The target is a secreted protein from Alphaproteobacteria, possibly a single domain of it: MIELFFVACLLTDPQACTDHSLLFEEQNGLFTCMLQGQNELARWSQTHPTVQVREWKCRYADQDERKA

The starting binder is a 126-residue nanobody: QVQLQESGGGLVAAGGSLRLSCAASGNTSGIEETGWYRQAPGKERELVASINKYGTIYYADSVKGRFTISRDNAKNTVYLAMASLKPEDTAVYYCAAIVPLDEPPPGVPALNAIYWGQGTQVTVSS

Predicted structure:
């Protein structure tokens, strides 16, 4: 499972931001997410016209990042 | 910065074998995933195989069963062993590595970077 993690902020209030994730059952690791990420977020943004994506990254969703 | 140097390309008859190498130098400890791409003339670049830092491996359907990716951590080198080569495998093969970033670069909202090698030509004659 691959996570496209991103932060989206209101166009009318750029300090009002929320964290988002799109999950993919990609078998080809991070490369597809890295190369297609901007396109995926553009598609997401078409259905969320009040926000703008500020930053994003691709990571494995099955990593246990909460154990630290 | 990570630098990638491909080697092992060349001309081979159909049914033959080649082994590509991708030697990484620089700040290699941060590499999340290394992979091989290929681009044939007039075609889009396609992912062929990849291996991540946990050892998880991916192959494109078109090469599955014929190509093998492996890694030598002592040499910071990733290999692509190519067997049963077909004329359709003719392409420039690129090594690529994915590295996380602490801060996005100016004007680029991504917190990962891809580093690419210069490419090595593989030509399979019929």
């Amino acid at each position: 499972m691959i996570e496209l993690f991103f932060v989206a902020c209101l166009l009318t209030d750029p300090q009002a931001c929320t964290d988002h994730s799109l999950l993919f059952e990609e078998q080809n690791g991070l490369f597809t997410c890295m190369l297609q990420g901007q396109n995926e977020l553009a598609r997401w943004s078409q259905t969320h016209p009040t926000v703008q994506v500020r930053e994003w990254k691709c990571r494995y969703a099955d990593q246990d990042e909460r154990k630290a | 910065q990570v630098q990638l140097q491909e080697s092992g390309g060349g001309l081979v008859a159909a049914g033959g074998s080649l082994r590509l190498s991708c030697a990484a130098s620089g700040n290699t400890s941060g590499i999340e995933e290394t992979g091989w791409y290929r681009q044939a003339p007039g075609k889009e670049r396609e992912l062929v195989a990849s291996i991540n830092k946990y050892g998880t491996i991916y192959y494109a359907d078109s090469v599955k069963g014929r190509f093998t990716i492996s890694r030598d951590n002592a040499k910071n080198t990733v290999y692509l062993a190519m067997a049963s080569l077909k004329p359709e495998d003719t392409a420039v093969y690129y090594c690529a590595a994915i590295v996380p970033l602490d801060e996005p670069p100016p004007g680029v909202p991504a917190l990962n970077a891809i580093y690419w090698g210069q490419g090595t030509q593989v030509t399979v004659s019929s």

The site combines a helical surface (target Leu30, Phe31, Met34, Leu35 and Gln38), the loop leading into it (Gln27 to Gly29) and a strand region running from Gln52 to Tyr60. Binder Tyr37, Ile98 and Ile114 rest against the helical surface, while the binder's CDR3 loop runs alongside the strand. Numbering is sequential along each chain, with no antibody scheme applied.

All structures and binding outcomes here are computed, not measured. Every replacement is in the binder, and each variant is compared with the baseline, the best design up to that point.

## Variant 1: position 108

Q: Does p.Val108Ser impair binding?

A: No; predicted binding is left intact. Neither side chain at this CDR3 position holds a steady contact with the target. Binder Leu47 loses touch with target Phe31 at no evident cost. The baseline stays.

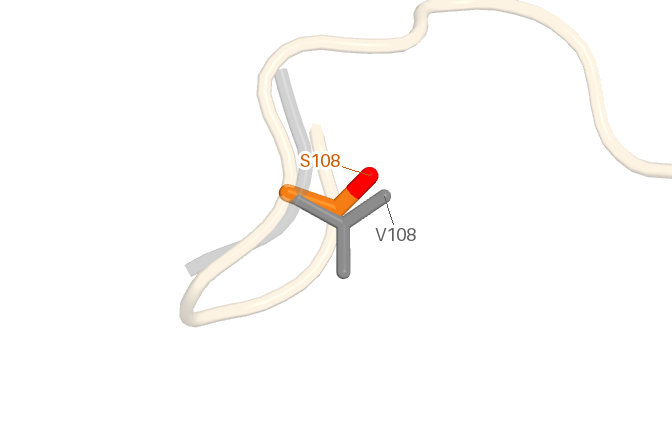
p.Val108Ser, with no target residue near enough to draw; close-ups show old side chains in gray, new ones in orange and target residues in blue. These views use one predicted model apiece and draw its polar contacts as dashes; some don't hold up in repeat predictions, and the text doesn't count them.

## Variant 2: positions 109 and 110

Q: Could p.Pro109Tyr with p.Ala110Ile weaken the interaction?

A: Yes, the pair is predicted to weaken it. Both original CDR3 residues lie against target Trp56, and Pro109 also forms a backbone hydrogen bond with it. The variant cannot be placed reliably on the target, and either replacement could be responsible. Neither is kept.

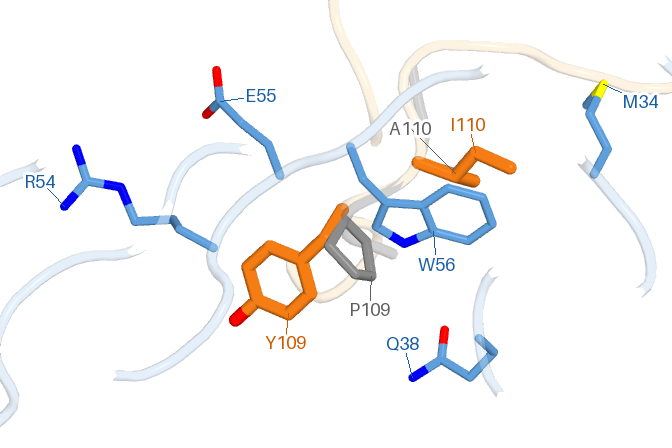
p.Pro109Tyr and p.Ala110Ile near target Arg54, Glu55 and Trp56.

## Variant 3: positions 110 and 112

Q: Do p.Ala110Ser and p.Asn112Arg reduce affinity?

A: Yes, modelled affinity falls. Binder Ala110 touches target Trp56, while binder Asn112 sits against target Met34 and Lys57 and hydrogen-bonds to the Cys58 backbone. No dependable pose emerges. A long, positive arginine may be unwelcome beside a lysine, though the serine could also matter. The baseline stands.

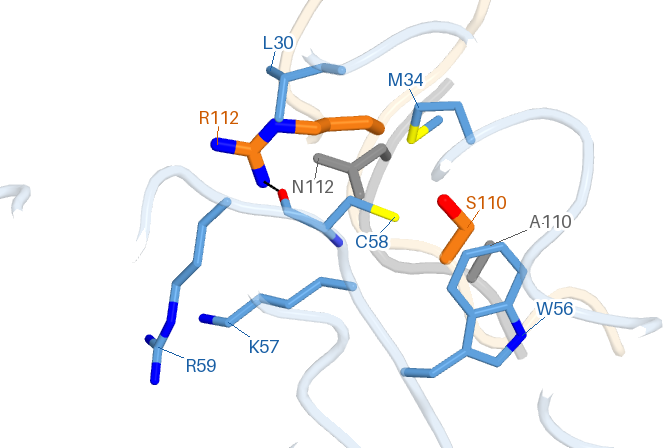
p.Ala110Ser and p.Asn112Arg near target Met34, Trp56, Lys57 and Cys58.

## Variant 4: positions 30 and 112

Q: Is p.Gly30Ser with p.Asn112Arg affinity-enhancing, affinity-reducing or affinity-neutral?

A: Affinity-reducing, by prediction. Binder Gly30, in CDR1, has no stable target contact to lose, yet the binding mode becomes uncertain. Suspicion falls on Arg112, shared with the previous variant, although it has not been tested alone. The pair is dropped.

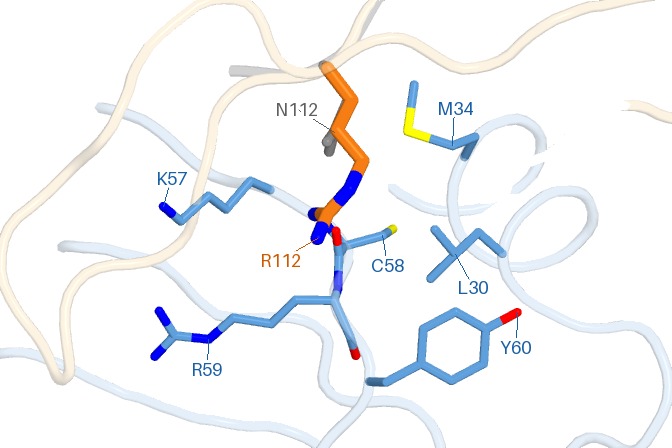
p.Asn112Arg, laid onto the baseline's pose, near target Met34, Lys57 and Cys58.

## Variant 5: positions 58 and 98

Q: Do p.Tyr58Gln and p.Ile98Gly reduce binding?

A: Yes, computed binding drops. Binder Tyr58, in CDR2, leans on target Gln27 and Asn28; binder Ile98, in CDR3, covers target Leu30, Phe31 and Met34. The variant has no well-defined pose. Losing an aromatic ring and a hydrophobic side chain together plausibly strips away too much packing. Both originals stay.

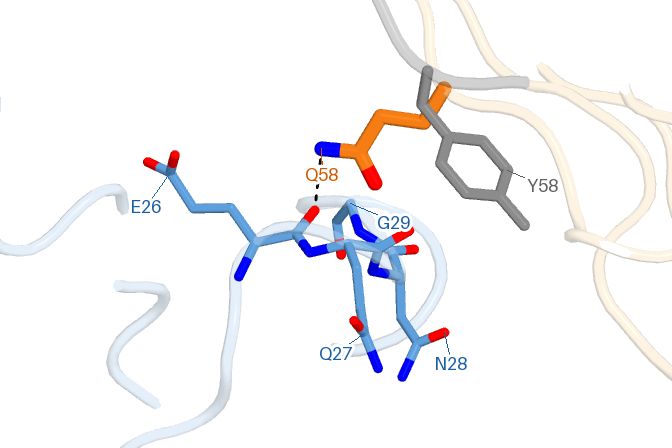
p.Tyr58Gln beside target Glu26, Gln27, Asn28 and Gly29.

## Variant 6: positions 97 and 98

Q: Do p.Ala97Tyr and p.Ile98Arg impair binding?

A: Yes, predicted binding is impaired. Binder Ala97 only grazes target Phe31, next to the hydrophobic patch under binder Ile98. The new complex is too uncertain to read. Arginine would bring charge into that patch, and tyrosine adds considerable bulk, so either may interfere. The baseline is unchanged.

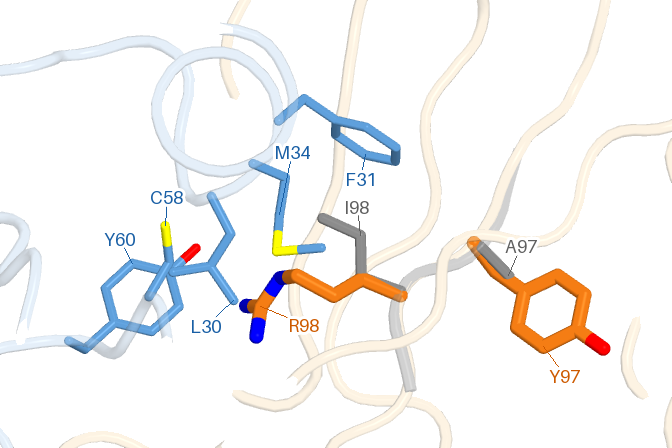
p.Ala97Tyr and p.Ile98Arg, laid onto the baseline's pose, near target Leu30, Phe31 and Met34.

## Variant 7: position 100

Q: Could p.Pro100Ala weaken the interaction?

A: Unlikely; it is expected to stay similar. Neither residue engages the target steadily, and the proline's rigidity seems dispensable at this point in CDR3. Binder Asn112 gains contact with target Cys58, without a clear benefit. Pro100 is retained.

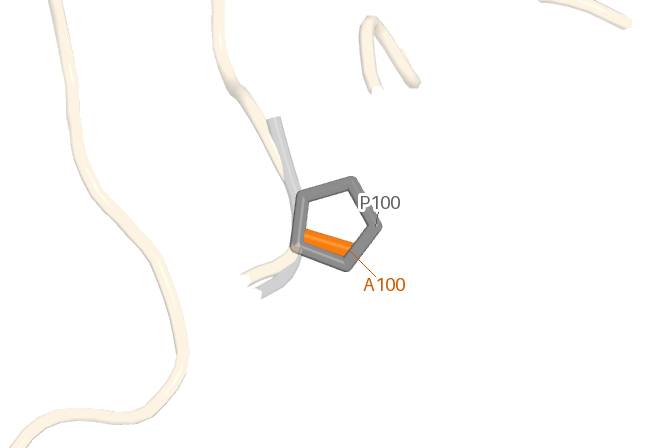
p.Pro100Ala, with no target residue close enough to show.

## Variant 8: positions 50 and 58

Q: Do p.Ser50Lys and p.Tyr58Trp reduce affinity?

A: Yes, predicted affinity is lower. In CDR2, Ser50 touches target Phe31 and Tyr58 meets the target loop. No convincing pose remains. A charge beside Phe31 or an altered ring against the loop might disturb the fit, but the effects cannot be separated. Neither goes forward.

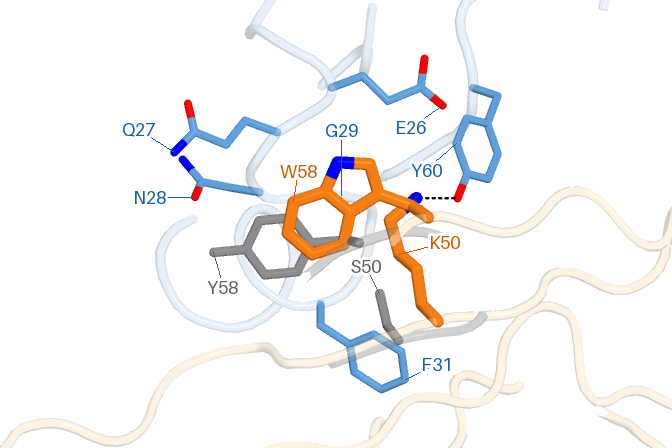
p.Ser50Lys and p.Tyr58Trp near target Gln27, Asn28 and Phe31.

## Variant 9: position 109

Q: How does p.Pro109Tyr alone classify: affinity-enhancing, affinity-reducing or affinity-neutral?

A: Affinity-enhancing in the model. The backbone hydrogen bond to target Trp56 survives, while the side chain trades contact with Trp56 for contact with target Arg54. Binder Leu111 now also nestles against Trp56. A longer side chain probably helps by reaching along the arginine. This becomes the baseline, and it implicates Ile110, alone or in combination, in variant 2.

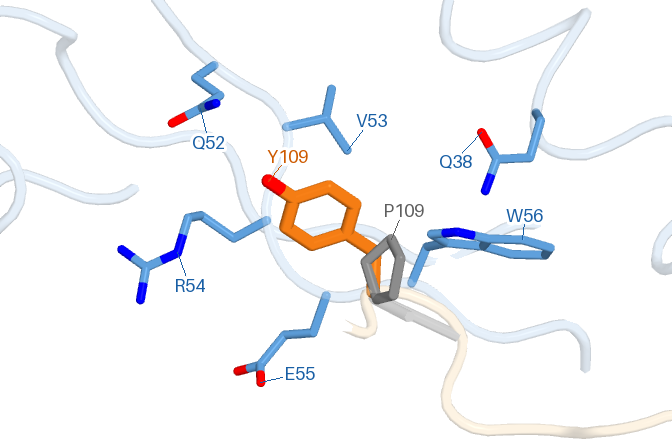
p.Pro109Tyr beside target Arg54, Glu55 and Trp56.

## Variant 10: positions 50 and 54

Q: Do p.Ser50Ala and p.Tyr54Asn reduce binding?

A: Yes, they are predicted to reduce it. Binder Ala50 touches target Phe31 just as serine does, but binder Asn54 loses the tyrosine's contact with target Gln63. That is the visible difference, though removing the serine hydroxyl may also count. The pair is set aside.

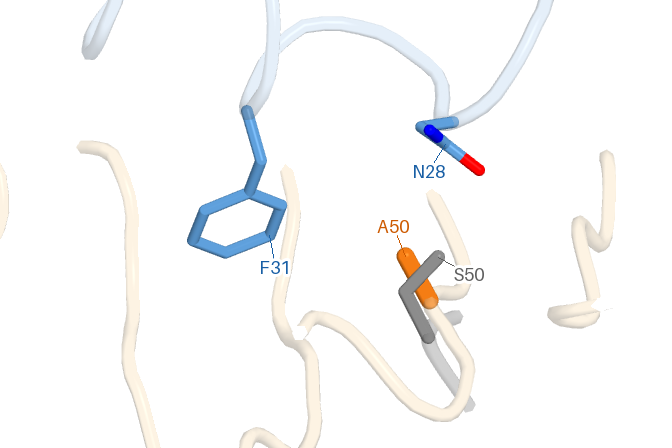
p.Ser50Ala near target Asn28 and Phe31.

## Variant 11: position 111

Q: Does p.Leu111Val impair binding?

A: Yes, modelled binding is severely impaired. Binder Leu111 lies across target Glu55, Trp56 and Lys57, and its backbone hydrogen-bonds to that of Trp56. With valine, no credible pose is found. Valine is shorter and branches closer to the backbone, so hydrophobicity alone appears insufficient: reach and shape probably matter. Leucine stays.

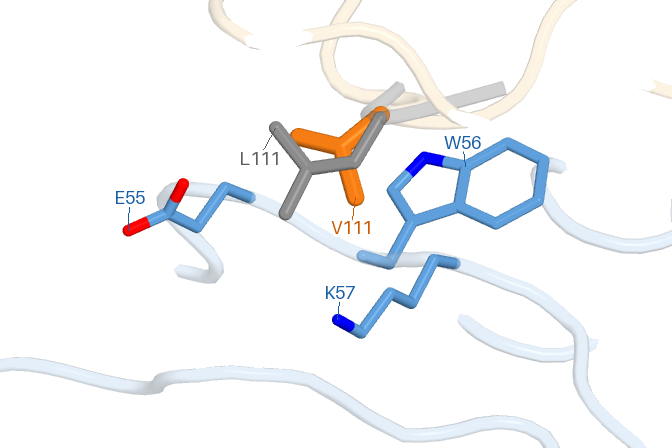
p.Leu111Val beside target Glu55, Trp56 and Lys57.

## Variant 12: positions 50 and 58

Q: Could p.Ser50Gln with p.Tyr58Val weaken the interaction?

A: Yes, the prediction is a weaker interaction. The original residues meet target Phe31, Gln27 and Asn28; the variant's placement is unresolved. Tyrosine may suit this loop better than glutamine, tryptophan or valine, but each of those comes with a second replacement. The baseline holds.

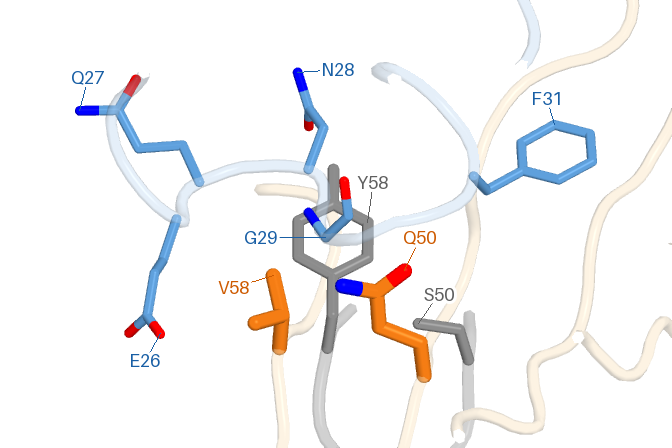
p.Ser50Gln and p.Tyr58Val near target Gln27, Asn28 and Phe31.

## Variant 13: position 109

Q: Does p.Tyr109Met reduce affinity?

A: No, computed affinity stays about the same. Methionine preserves both the contact with target Arg54 and the backbone bond to target Trp56. This suggests that an aromatic ring is optional if the side chain can reach the arginine. Tyr109 remains in the baseline.

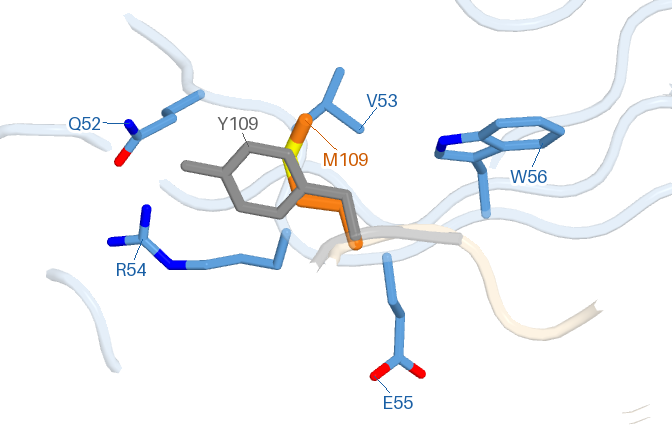
p.Tyr109Met beside target Arg54, Glu55 and Trp56.

## Variant 14: positions 108 and 112

Q: Is p.Val108Ser with p.Asn112Gln affinity-enhancing, affinity-reducing or affinity-neutral?

A: It is predicted to be affinity-enhancing. Binder Ser108 forms a hydrogen bond, involving backbone, with target Trp56, where valine had no lasting contact. Binder Gln112 keeps asparagine's contacts with target Met34 and Lys57 and its bond to the Cys58 backbone, and also fits against Cys58. A longer amide may fill this spot without arginine's charge. Ser108 was neutral on the earlier baseline, but Gln112 is untested alone, so the credit stays with the pair. Both join the baseline.

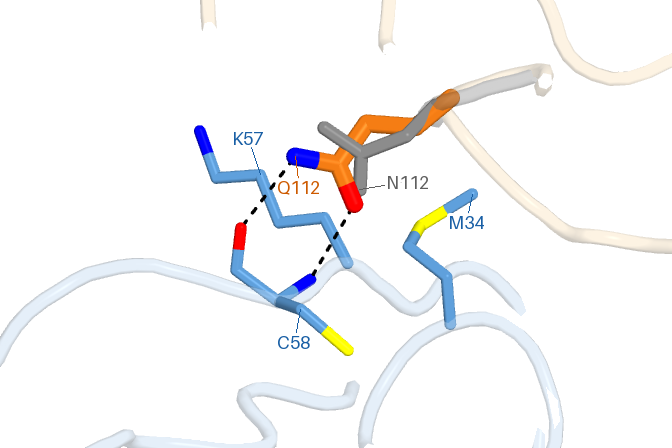
p.Asn112Gln beside target Met34, Lys57 and Cys58.

## Variant 15: positions 52 and 111

Q: Do p.Asn52Asp and p.Leu111Pro reduce binding?

A: Yes, predicted binding falls sharply. Binder Asn52, in CDR2, hydrogen-bonds to target Tyr60, and binder Leu111 pairs with the target strand at Trp56. The variant finds no trustworthy pose. Proline lacks both leucine's reach and a backbone NH, which fits the sensitivity seen with valine, though aspartate's charge may contribute. Both are discarded.

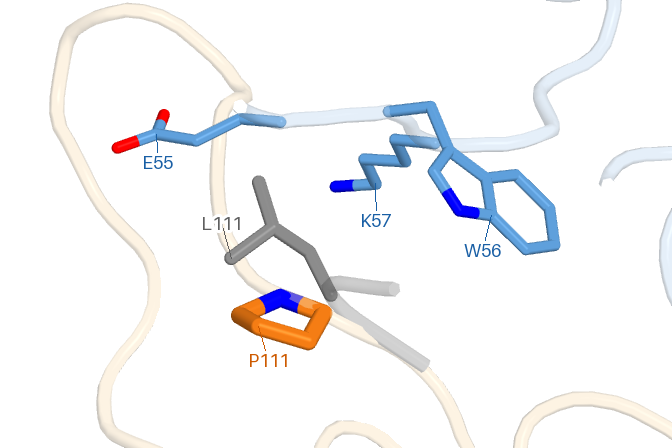
p.Leu111Pro beside target Glu55, Trp56 and Lys57.

## Variant 16: positions 50 and 110

Q: Do p.Ser50Tyr and p.Ala110Pro impair binding?

A: Yes, binding is expected to suffer. Binder Tyr50 gives up serine's contact with target Phe31 for Asn28 and Gly29, hydrogen-bonding to the Gly29 backbone. Binder Pro110 still touches target Trp56, and binder Tyr109 gains a backbone bond to target Arg54 and contact with Glu55. These gains leave the decline unexplained, although the lost Phe31 contact or a stiffer loop might be costly. The baseline stays.

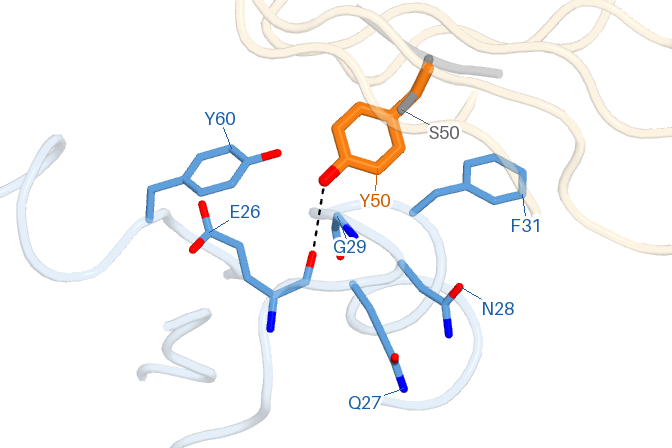
p.Ser50Tyr near target Asn28, Gly29 and Phe31.

## Variant 17: positions 32 and 105

Q: Could p.Glu32Leu with p.Pro105Leu weaken the interaction?

A: Unlikely; the pair is predicted to strengthen it. Binder residue 32, in CDR1, only brushes target Leu30 before and after, and binder residue 105, in CDR3, makes no steady contact in either form. Binder Pro104, however, now meets target Glu55. The loop may have shifted, but the contacts do not establish which replacement helps. Both are carried forward.

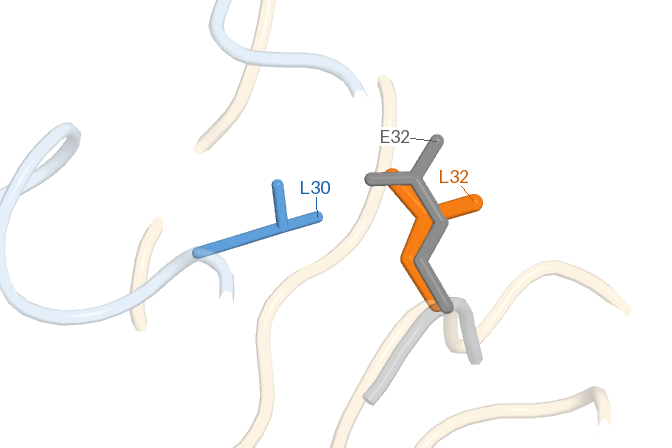
p.Glu32Leu near target Leu30.

## Variant 18: position 30

Q: Does p.Gly30Ser alone reduce affinity?

A: No, modelled affinity is essentially unchanged. Like glycine, serine has no regular contact with the target. Although the baseline has changed since variant 4, this supports Arg112 as the likelier problem there. Gly30 stays.

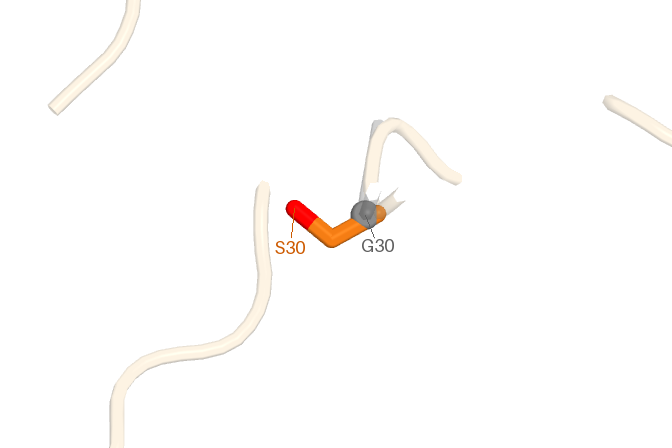
p.Gly30Ser, with no target residue within drawing range.

## Variant 19: positions 57 and 107

Q: Is p.Ile57Thr with p.Gly107Tyr affinity-enhancing, affinity-reducing or affinity-neutral?

A: Affinity-neutral, as computed. Binder residue 57, in CDR2, stays out of steady contact, and binder residue 107, in CDR3, merely skims target Gln38 as either glycine or tyrosine. The added ring seems to find little to hold. Neither is adopted.

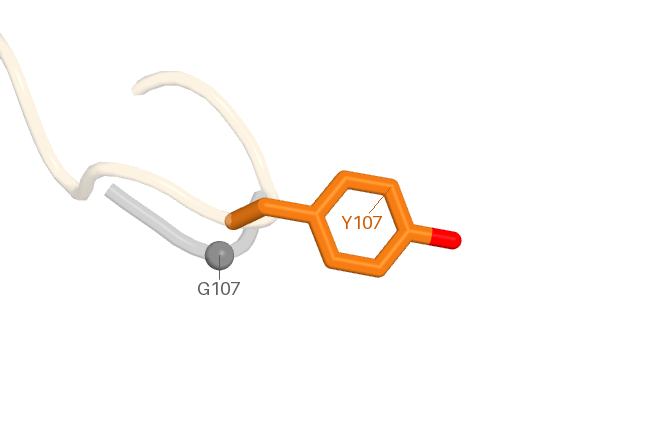
p.Gly107Tyr, with no target residue near enough to appear.

## The resulting design

The best design is variant 17, carrying p.Glu32Leu, p.Pro105Leu, p.Val108Ser, p.Pro109Tyr and p.Asn112Gln. It is predicted to bind far better than the starting nanobody, with moderate confidence in the modelled interface.

Its sequence is: QVQLQESGGGLVAAGGSLRLSCAASGNTSGILETGWYRQAPGKERELVASINKYGTIYYADSVKGRFTISRDNAKNTVYLAMASLKPEDTAVYYCAAIVPLDEPLPGSYALQAIYWGQGTQVTVSS

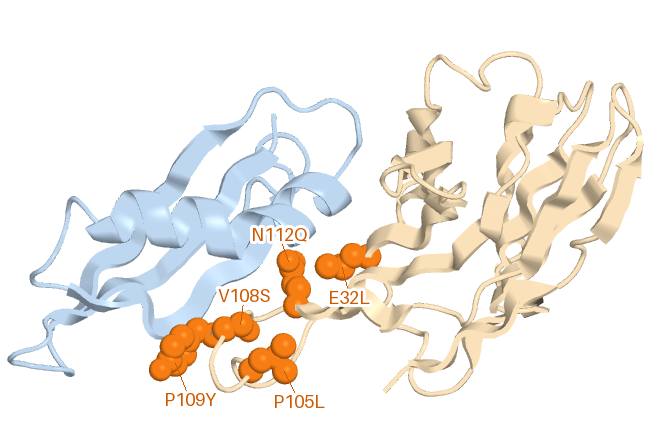
The final complex, with the target in pale blue, the binder in pale orange and side chains that differ from the start as orange spheres.

## What this target wants

On the helical surface, the predictions favor hydrophobic cover for target Leu30, Phe31, Met34 and Leu35, supplied by binder Tyr37, Ala96, Ile98 and Ile114. Binder Glu33 and Asn52 add hydrogen bonds to target Tyr60. Of these binder positions, only 52 and 98 are varied, and only in pairs.

Along the strand, they favor a CDR3 whose backbone pairs with target Trp56. Binder position 109 suits a side chain that reaches target Arg54, such as tyrosine or methionine. Position 111 calls for leucine, since even valine brings a large predicted loss. Position 112 suits a neutral amide that bonds to the target Cys58 backbone, with glutamine favored alongside Ser108. Leucines at binder positions 32 and 105 help as a pair, for unclear reasons.

The predictions argue against shortening binder Leu111 and, more tentatively, against arginine at 98 or 112 and glycine at 98. Binder Ser50, Tyr54, Tyr58 and Ala110 are safest left alone, although that evidence comes entirely from paired replacements. Binder positions 30, 57, 100 and 107 tolerate the changes tried, with no predicted gain.